Researcher: The target is the toxin RelG from an unclassified Bacteroidales, possibly just one domain of it: MYNVIFSKKAEKMLNKLPNDYYRLIKRHISSLEQNPRPFGYCKLVGSDDKYRIRTGDYRVVYSIKDDVLTVKVIKIDHRSEVYRV

The starting design is an antibody Fv: VH: DVQLQESGPSLVKPSQTLSLTCSVTGDFDSGDPWSWIRKFPGNRLEYMGYVASDGRTAYNPSLKSRISITRDTSKNQYYLDLNSVTTEDTATYYCANFDGPYWGQGTLVTVSA VL: DIVLTQSPATLSVTPGNSVSLSCRASQSVSFWLHWYQQKSHESPRLLIKYINFRESGIPSRFSGSGSGTDFTLSINSVETEDFGMYFCQQGHKLPMTFGGGTKLEIK

Computed backbone of the complex, before any changes:
Amino acid sequence: MYNVIFSKKAEKMLNKLPNDYYRLIKRHISSLEQNPRPFGYCKLVGSDDKYRIRTGDYRVVYSIKDDVLTVKVIKIDHRSEVYRV
Amino acid sequence: DVQLQESGPSLVKPSQTLSLTCSVTGDFDSGDPWSWIRKFPGNRLEYMGYVASDGRTAYNPSLKSRISITRDTSKNQYYLDLNSVTTEDTATYYCANFDGPYWGQGTLVTVSA
Amino acid sequence: DIVLTQSPATLSVTPGNSVSLSCRASQSVSFWLHWYQQKSHESPRLLIKYINFRESGIPSRFSGSGSGTDFTLSINSVETEDFGMYFCQQGHKLPMTFGGGTKLEIK
């Protein structure tokens, strides 16, 4: 089981979402505890440790540290904003 | 305003390789995985597999020895190769982004001698 | 393979009435259950994803419910454009599978 932790940025975004998106995204993030590499995940280009999953119109960017069984949710953005650096 | 168009031959002979191209235009998320799905006569849908943005694939195990799904990011194109086809591979073939909503119009491929 | 069994196979309804379409999985698909509509000569159209999350642009008369192995697509006040095939699809385990479909037709 992976332990899932959140950045402050991710927590703030999560709390701003409409209720239906909040529940959906929480459900997807909770599933990462058992499988941090679900079907449809993507590894971010130019990163060794950052991954992305889709959740409706939002993207969840996270990192995986397998040696300590930890997933850190880095940010949650609308799909058009995830590619901004 | 995303459009997908399947292209390739409509008739393929048994034992040959079925090769299809999906061309994607518009404001799509190039980081999304892209899937191939087929619909057999009689309305049965089969999920064939997908290719992720990093080149990883996930294939239906029933097709694993015959299927290849690849992508060319410079052309915004996704490819399906299905080897050693039989008449049972006659179907309408669709490309789609991984959990929707974008689907191509489909292309009917008939496998016949 | 996870088998998705849809019932009924055909559902006849007068426009204006409400219907429910069933999808039952042979084992749990968690929340990875989606619904598609397909009309004659068209590609599938995503209606509902993740049990109950309506895709953008889908009319509010469509809704989904259920959990684990037992799922329902509901259409309140069916309109004439709603007639066609409806499929459920699971994305929980490989191979991802579709149900056999329910045909919604005019009574």

How does it sit?

Modeller: All structures and outcomes here are computed, not measured, with each effect taken from a comparison of predicted interfaces. Numbering runs sequentially along each chain. I label binder residues heavy or light; the rest are the target's.

Heavy Asp29, Asp32 and Asp99 form salt bridges within a cluster of target arginines, Arg52, Arg54 and Arg59. Heavy Pro33, Tyr50, Arg56 and Phe98, with light Leu94 and Met96, surround the loop from Phe39 to Cys42. Light Phe31, Trp32, Tyr50 and Phe53 cover the helical surface from Asp20 to Ser31. This design is our initial reference.

Researcher: What about heavy aspartate 54 to threonine with light isoleucine 51 to leucine?

Modeller: The original residues only graze Lys43 and Arg27, respectively. The variant ranks far worse and has no reliable pose. Such faint contacts don't explain that.

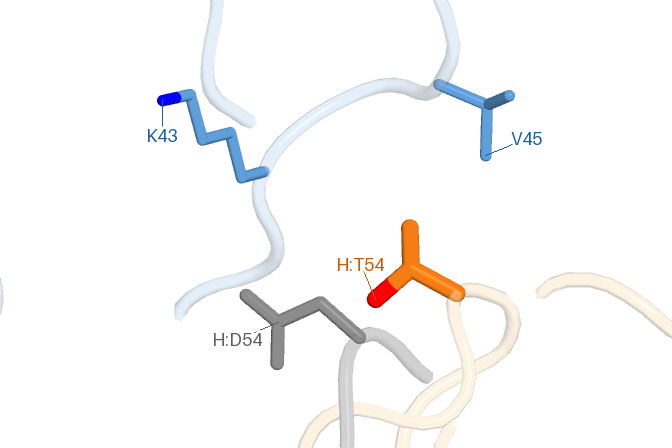
Heavy aspartate 54 to threonine near target Lys43 and Val45, with the old side chain gray, the new one orange and target residues blue. Here and below, any dashes link polar atoms that lie close in one sampled model; the text follows the consensus of the predictions, so the two can differ.

Researcher: And heavy phenylalanine 98 to valine with heavy aspartate 99 to isoleucine?

Modeller: The phenylalanine rests on Phe39 and Gly40, and the aspartate pairs with Arg54. The change is predicted to diminish binding, and placement becomes uncertain. Valine's shorter reach or the missing charge could be responsible.

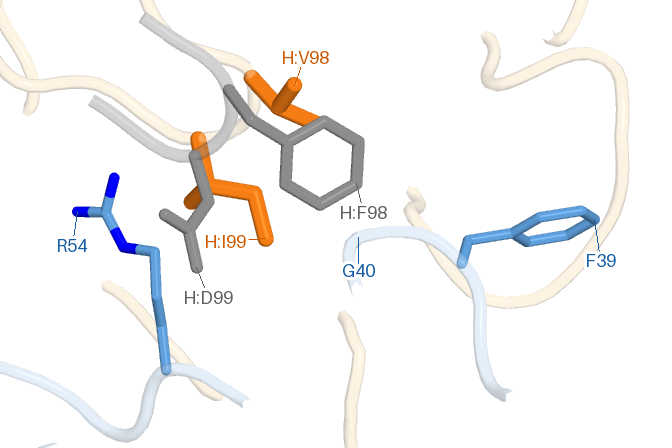
Heavy phenylalanine 98 to valine and aspartate 99 to isoleucine, overlaid on the reference pose by target Phe39, Gly40 and Arg54.

Researcher: Light phenylalanine 31 to alanine with light leucine 94 to asparagine?

Modeller: The ring lies against Arg27, His28 and Ser31, and the leucine against Phe39. Affinity is expected to fall sharply, with no dependable pose. Stripping nonpolar surface from two patches at once is a plausible cause.

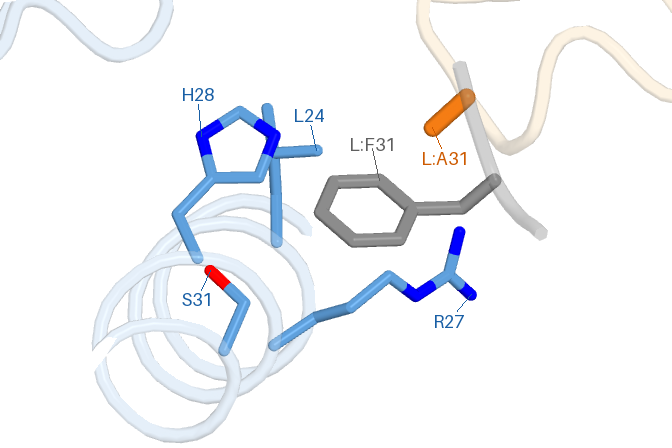
Light phenylalanine 31 to alanine beside target Arg27, His28 and Ser31.

Researcher: How does heavy arginine 56 to leucine fare with heavy phenylalanine 98 to glutamine?

Modeller: The arginine stacks on Tyr41 and hydrogen-bonds to its side chain and backbone, while the phenylalanine covers Phe39 and Gly40. The pair is predicted to be strongly deleterious. No clear pose emerges, perhaps because two holds on the same loop are disturbed together.

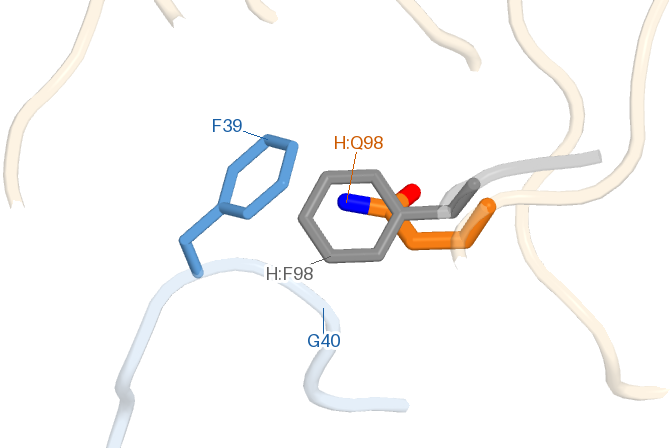
Heavy phenylalanine 98 to glutamine beside target Phe39 and Gly40.

Researcher: Heavy aspartate 32 to proline with light tyrosine 50 to alanine?

Modeller: The aspartate bridges Arg52, Arg54 and Arg59, and the tyrosine leans on Leu24 and His28. This ranks much worse and cannot be placed with confidence. Proline has no charge and constrains the backbone, while alanine cannot fill a ring's space, so either may be costly.

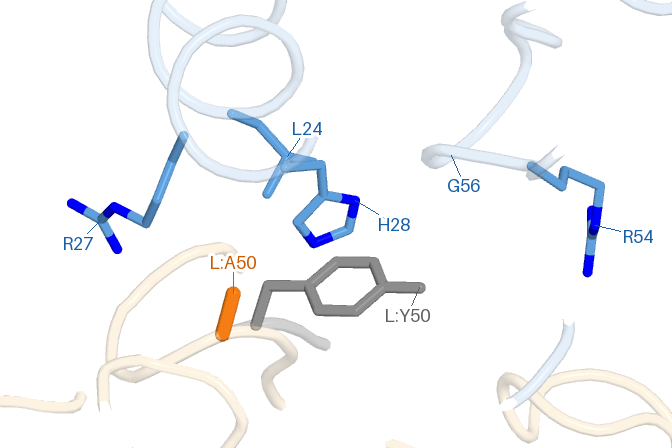
Light tyrosine 50 to alanine near target Leu24 and His28.

Researcher: What of heavy aspartate 32 to tryptophan with heavy aspartate 54 to histidine?

Modeller: The first sits among the arginines, and the second brushes Lys43. The substitutions are predicted to destabilize the complex severely, leaving the pose unresolved. Both remove negative charge near basic residues, and tryptophan may also crowd the cluster.

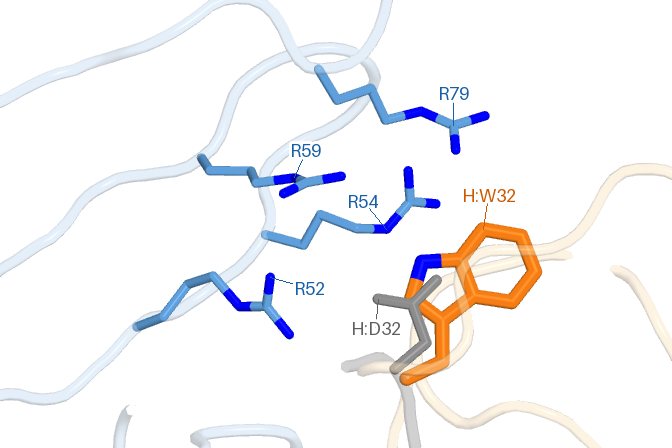
Heavy aspartate 32 to tryptophan among target Arg52, Arg54 and Arg59.

Researcher: Heavy aspartate 99 to asparagine with light phenylalanine 31 to tyrosine?

Modeller: These start out paired with Arg54 and lying on the helix, respectively. The variant is predicted to boost binding and becomes the reference. Light Tyr31 keeps the packing on Arg27, His28 and Ser31 and adds hydrogen bonds to the last two, while heavy Asn99 hardly reaches Arg54. The new bonds may outweigh the lost salt bridge, though neither substitution appears alone.

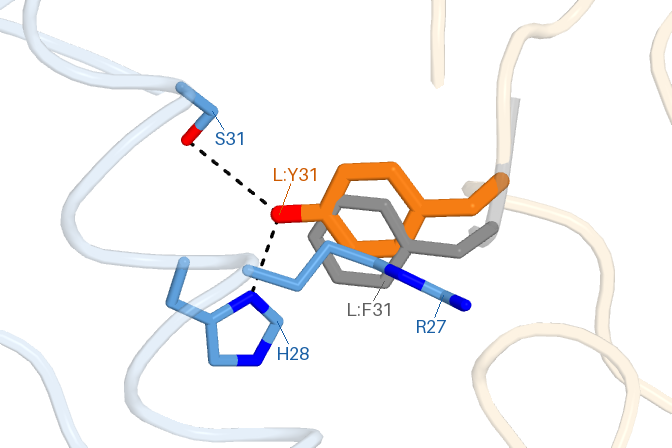
Light phenylalanine 31 to tyrosine against target Arg27, His28 and Ser31.

Researcher: Heavy aspartate 32 to tyrosine with heavy phenylalanine 98 to leucine?

Modeller: The aspartate now bridges Arg52 and Arg54. The phenylalanine covers Phe39 and Gly40, and its backbone bonds to Arg54. Predicted binding drops steeply, and no trustworthy pose remains. I suspect the lost charge, since every replacement of heavy Asp32 so far has gone this way.

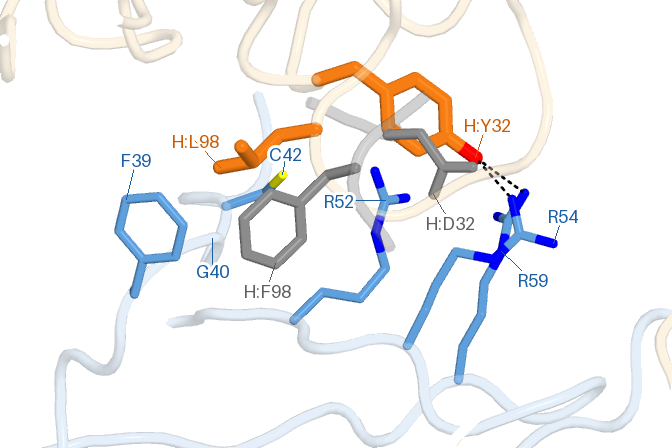
Heavy aspartate 32 to tyrosine and phenylalanine 98 to leucine near target Phe39, Gly40, Arg52 and Arg54.

Researcher: And heavy phenylalanine 98 to tyrosine with light tryptophan 32 to arginine?

Modeller: The phenylalanine has those same contacts, and the tryptophan sits against His28. This is expected to enhance affinity, so both carry into the new reference. Heavy Tyr98 preserves the old contacts, while light Arg32 trades His28 packing for a hydrogen bond to Ser31. That bond may help, but the credit can't be divided.

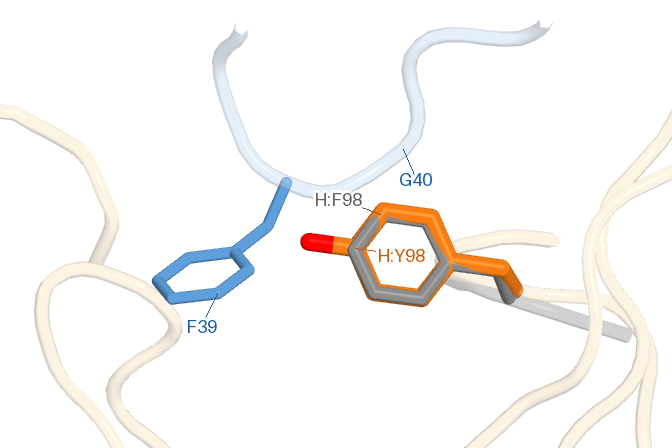
Heavy phenylalanine 98 to tyrosine beside target Phe39 and Gly40.

Researcher: Heavy aspartate 27 to glutamate with heavy serine 53 to asparagine?

Modeller: In the reference, the aspartate holds Arg79 by a salt bridge and a backbone hydrogen bond, while the serine skims Cys42 and Lys43. The variant ranks far worse. Heavy Glu27 leaves Arg79 and only grazes Val82 and Arg84, and heavy Asp32 stops packing on Arg54. Heavy Asn53 gains Cys42 packing and a bond to the Lys43 backbone, apparently too little compensation. Side-chain length may matter even when charge is kept.

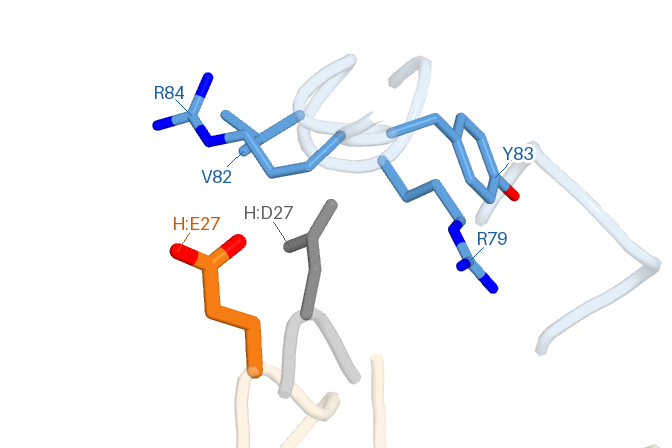
Heavy aspartate 27 to glutamate near target Arg79, Val82 and Arg84.

Researcher: Heavy aspartate 32 to glycine with light tyrosine 31 to phenylalanine?

Modeller: The aspartate links Arg52 and Arg54, and the tyrosine packs on the helix, bonding to His28 and Ser31. The pair is predicted to be highly deleterious, with no settled pose. The starting design docks with light Phe31, so the missing aspartate seems the larger problem.

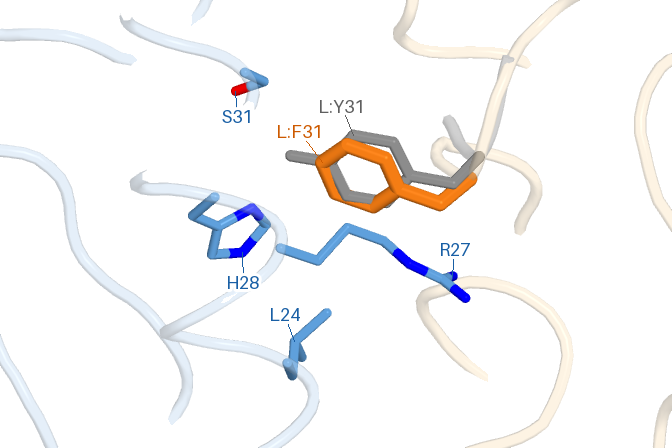
Light tyrosine 31 to phenylalanine, overlaid on the reference pose by target Arg27, His28 and Ser31.

Researcher: What about heavy serine 53 to aspartate with light lysine 49 to glycine?

Modeller: The serine skims Cys42 and Lys43, and the lysine, a framework residue, lies near the like-charged Arg54. This is expected to reduce affinity. Heavy Asp53 merely brushes Lys43, and light Gly49 has no lasting contact. Heavy Tyr50 moves from Phe39 to Gly40, and heavy Asn99 gains a backbone bond to Arg54 as heavy Asp32 loses its packing there. Glycine may loosen the framework, offsetting any relief from repulsion.

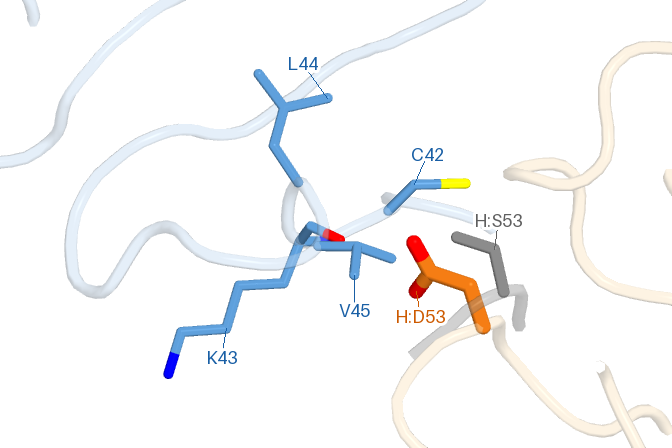
Heavy serine 53 to aspartate near target Cys42 and Lys43.

Researcher: Heavy tyrosine 98 to leucine with light isoleucine 51 to glutamate?

Modeller: The tyrosine covers Phe39 and Gly40 with a backbone bond to Arg54, and the isoleucine scarcely meets Arg27. The variant is predicted to stabilize the complex and takes over as the reference. Light Glu51 forms a salt bridge with Arg27, a plausible source of the gain, while heavy Leu98 keeps only Phe39. Heavy Asp29 picks up Arg54 and heavy Pro33 picks up Phe39, though some contacts with Gly40, Cys42 and Arg54 go. Leucine's acceptance here casts more suspicion on heavy Tyr32 in their earlier pairing.

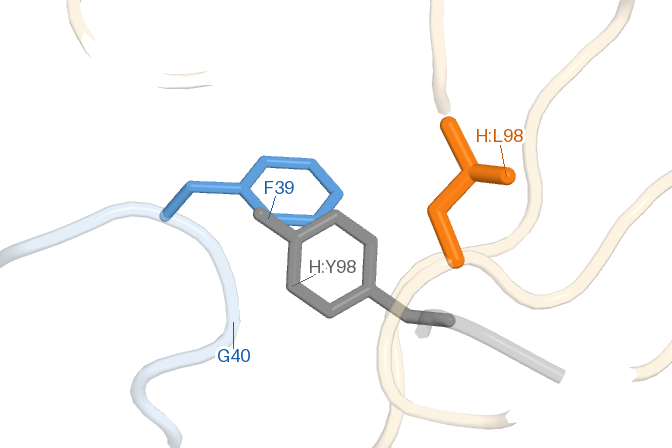
Heavy tyrosine 98 to leucine beside target Phe39 and Gly40.

Researcher: Heavy leucine 98 to threonine with light tyrosine 31 to leucine?

Modeller: The leucine touches Phe39, and the tyrosine packs on Arg27 and His28, bonding to the latter. Binding is predicted to diminish greatly. Heavy Thr98 makes no stable contact, and light Leu31 packs without the hydrogen bond. Heavy Asp29 also loses Arg54, and light Leu94 replaces heavy Pro33 on Phe39. Threonine is probably too short and polar for this spot.

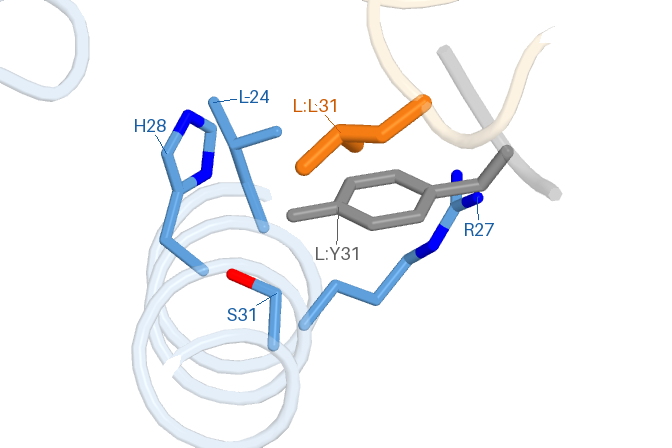
Light tyrosine 31 to leucine against target Arg27 and His28.

Researcher: Light tyrosine 31 to asparagine with light arginine 32 to tyrosine?

Modeller: The tyrosine holds Arg27 and His28, and the arginine bonds to Ser31. This ranks far below the reference and lacks a credible pose. Moving the ring one position along seemingly cannot replace that fit.

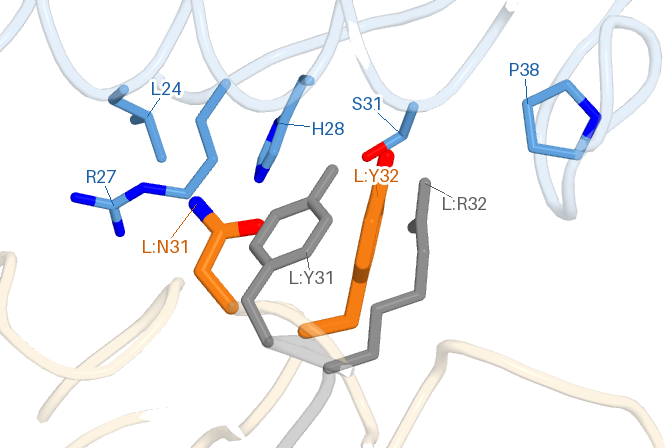
Light tyrosine 31 to asparagine and arginine 32 to tyrosine near target Arg27, His28 and Ser31.

Researcher: Heavy serine 35 to methionine with heavy asparagine 99 to serine?

Modeller: The serine grazes Phe39, and the asparagine now bonds to the Gly40 backbone. A large loss of affinity is expected. Heavy Met35 finds no steady partner, and heavy Ser99 only brushes Arg54. Heavy Pro33 slips from Phe39 and Gly40 to Cys42, and heavy Asp32 loses Arg52, despite small gains elsewhere on the loop. Serine may be too short to reach Gly40, or methionine may crowd its neighbours.

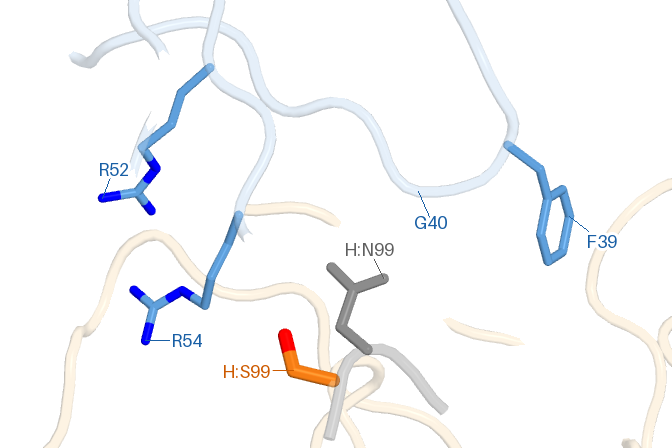
Heavy asparagine 99 to serine near target Gly40 and Arg54.

Researcher: Heavy aspartate 32 to glycine with heavy leucine 98 to arginine?

Modeller: They contact Arg52 and Arg54, and Phe39, respectively. The complex is predicted to be greatly destabilized, and its pose is uncertain. Removing an acid and adding a base near the arginines probably creates repulsion.

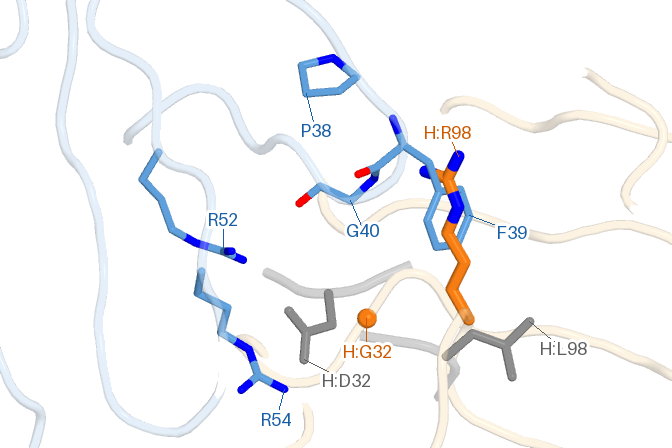
Heavy aspartate 32 to glycine and leucine 98 to arginine, overlaid on the reference pose by target Phe39, Arg52 and Arg54.

Researcher: Heavy arginine 56 to serine with light lysine 49 to leucine?

Modeller: The arginine packs on and bonds to Tyr41, while the lysine just reaches Thr55 and Gly56. The variant ranks much worse. Neither new residue holds the target, and the pose shifts. Heavy Asn99 gains packing on Gly40, but heavy Pro33 loses Phe39 and Gly40, and heavy Asp29 stops packing on Arg54. Losing the Tyr41 anchor is a likely cause, although the lysine may matter too.

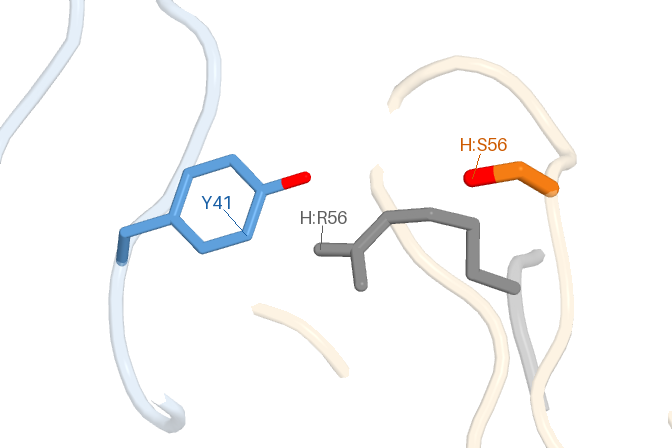
Heavy arginine 56 to serine beside target Tyr41.

Researcher: Which design comes out on top?

Modeller: The one carrying heavy Leu98 and Asn99 with light Tyr31, Arg32 and Glu51. It ranks far better than the start, and its predicted interface is confident: VH: DVQLQESGPSLVKPSQTLSLTCSVTGDFDSGDPWSWIRKFPGNRLEYMGYVASDGRTAYNPSLKSRISITRDTSKNQYYLDLNSVTTEDTATYYCANLNGPYWGQGTLVTVSA VL: DIVLTQSPATLSVTPGNSVSLSCRASQSVSYRLHWYQQKSHESPRLLIKYENFRESGIPSRFSGSGSGTDFTLSINSVETEDFGMYFCQQGHKLPMTFGGGTKLEIK

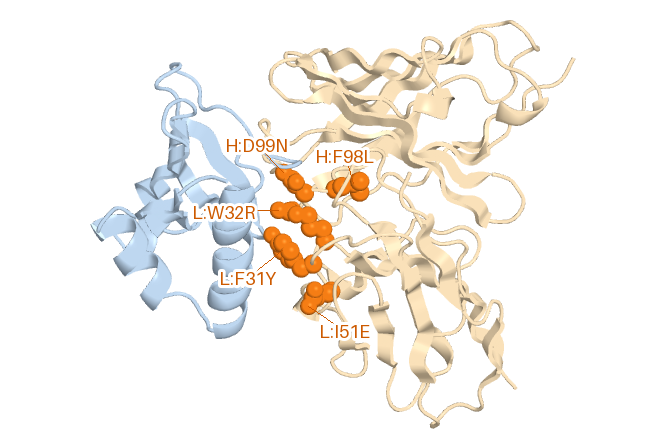
The whole final complex, with the target pale blue, the binder pale orange and side chains that differ from the start as orange spheres.

Researcher: So what does this target want from a binder?

Modeller: The predictions favor acids facing its arginines: heavy Asp27 at Arg79, heavy Asp29 and Asp32 at the cluster around Arg54, and light Glu51 at Arg27.

At the loop, they favor a sizeable hydrophobic side chain at heavy 98, where phenylalanine, tyrosine and leucine all serve, joining heavy Pro33, heavy Tyr50 and light Met96 around Phe39. Heavy Asn99 bonds to Gly40, and heavy Arg56 holds Tyr41.

On the helical surface, they favor rings at light 31, 50 and 53, with hydrogen bonds from light Tyr31 to His28 and light Arg32 to Ser31.

They argue against replacing heavy Asp32 or Arg56, lengthening heavy Asp27, putting short or strongly polar residues at heavy 98, or removing the ring at light 31. Because the substitutions all come in pairs, each of these preferences remains an inference.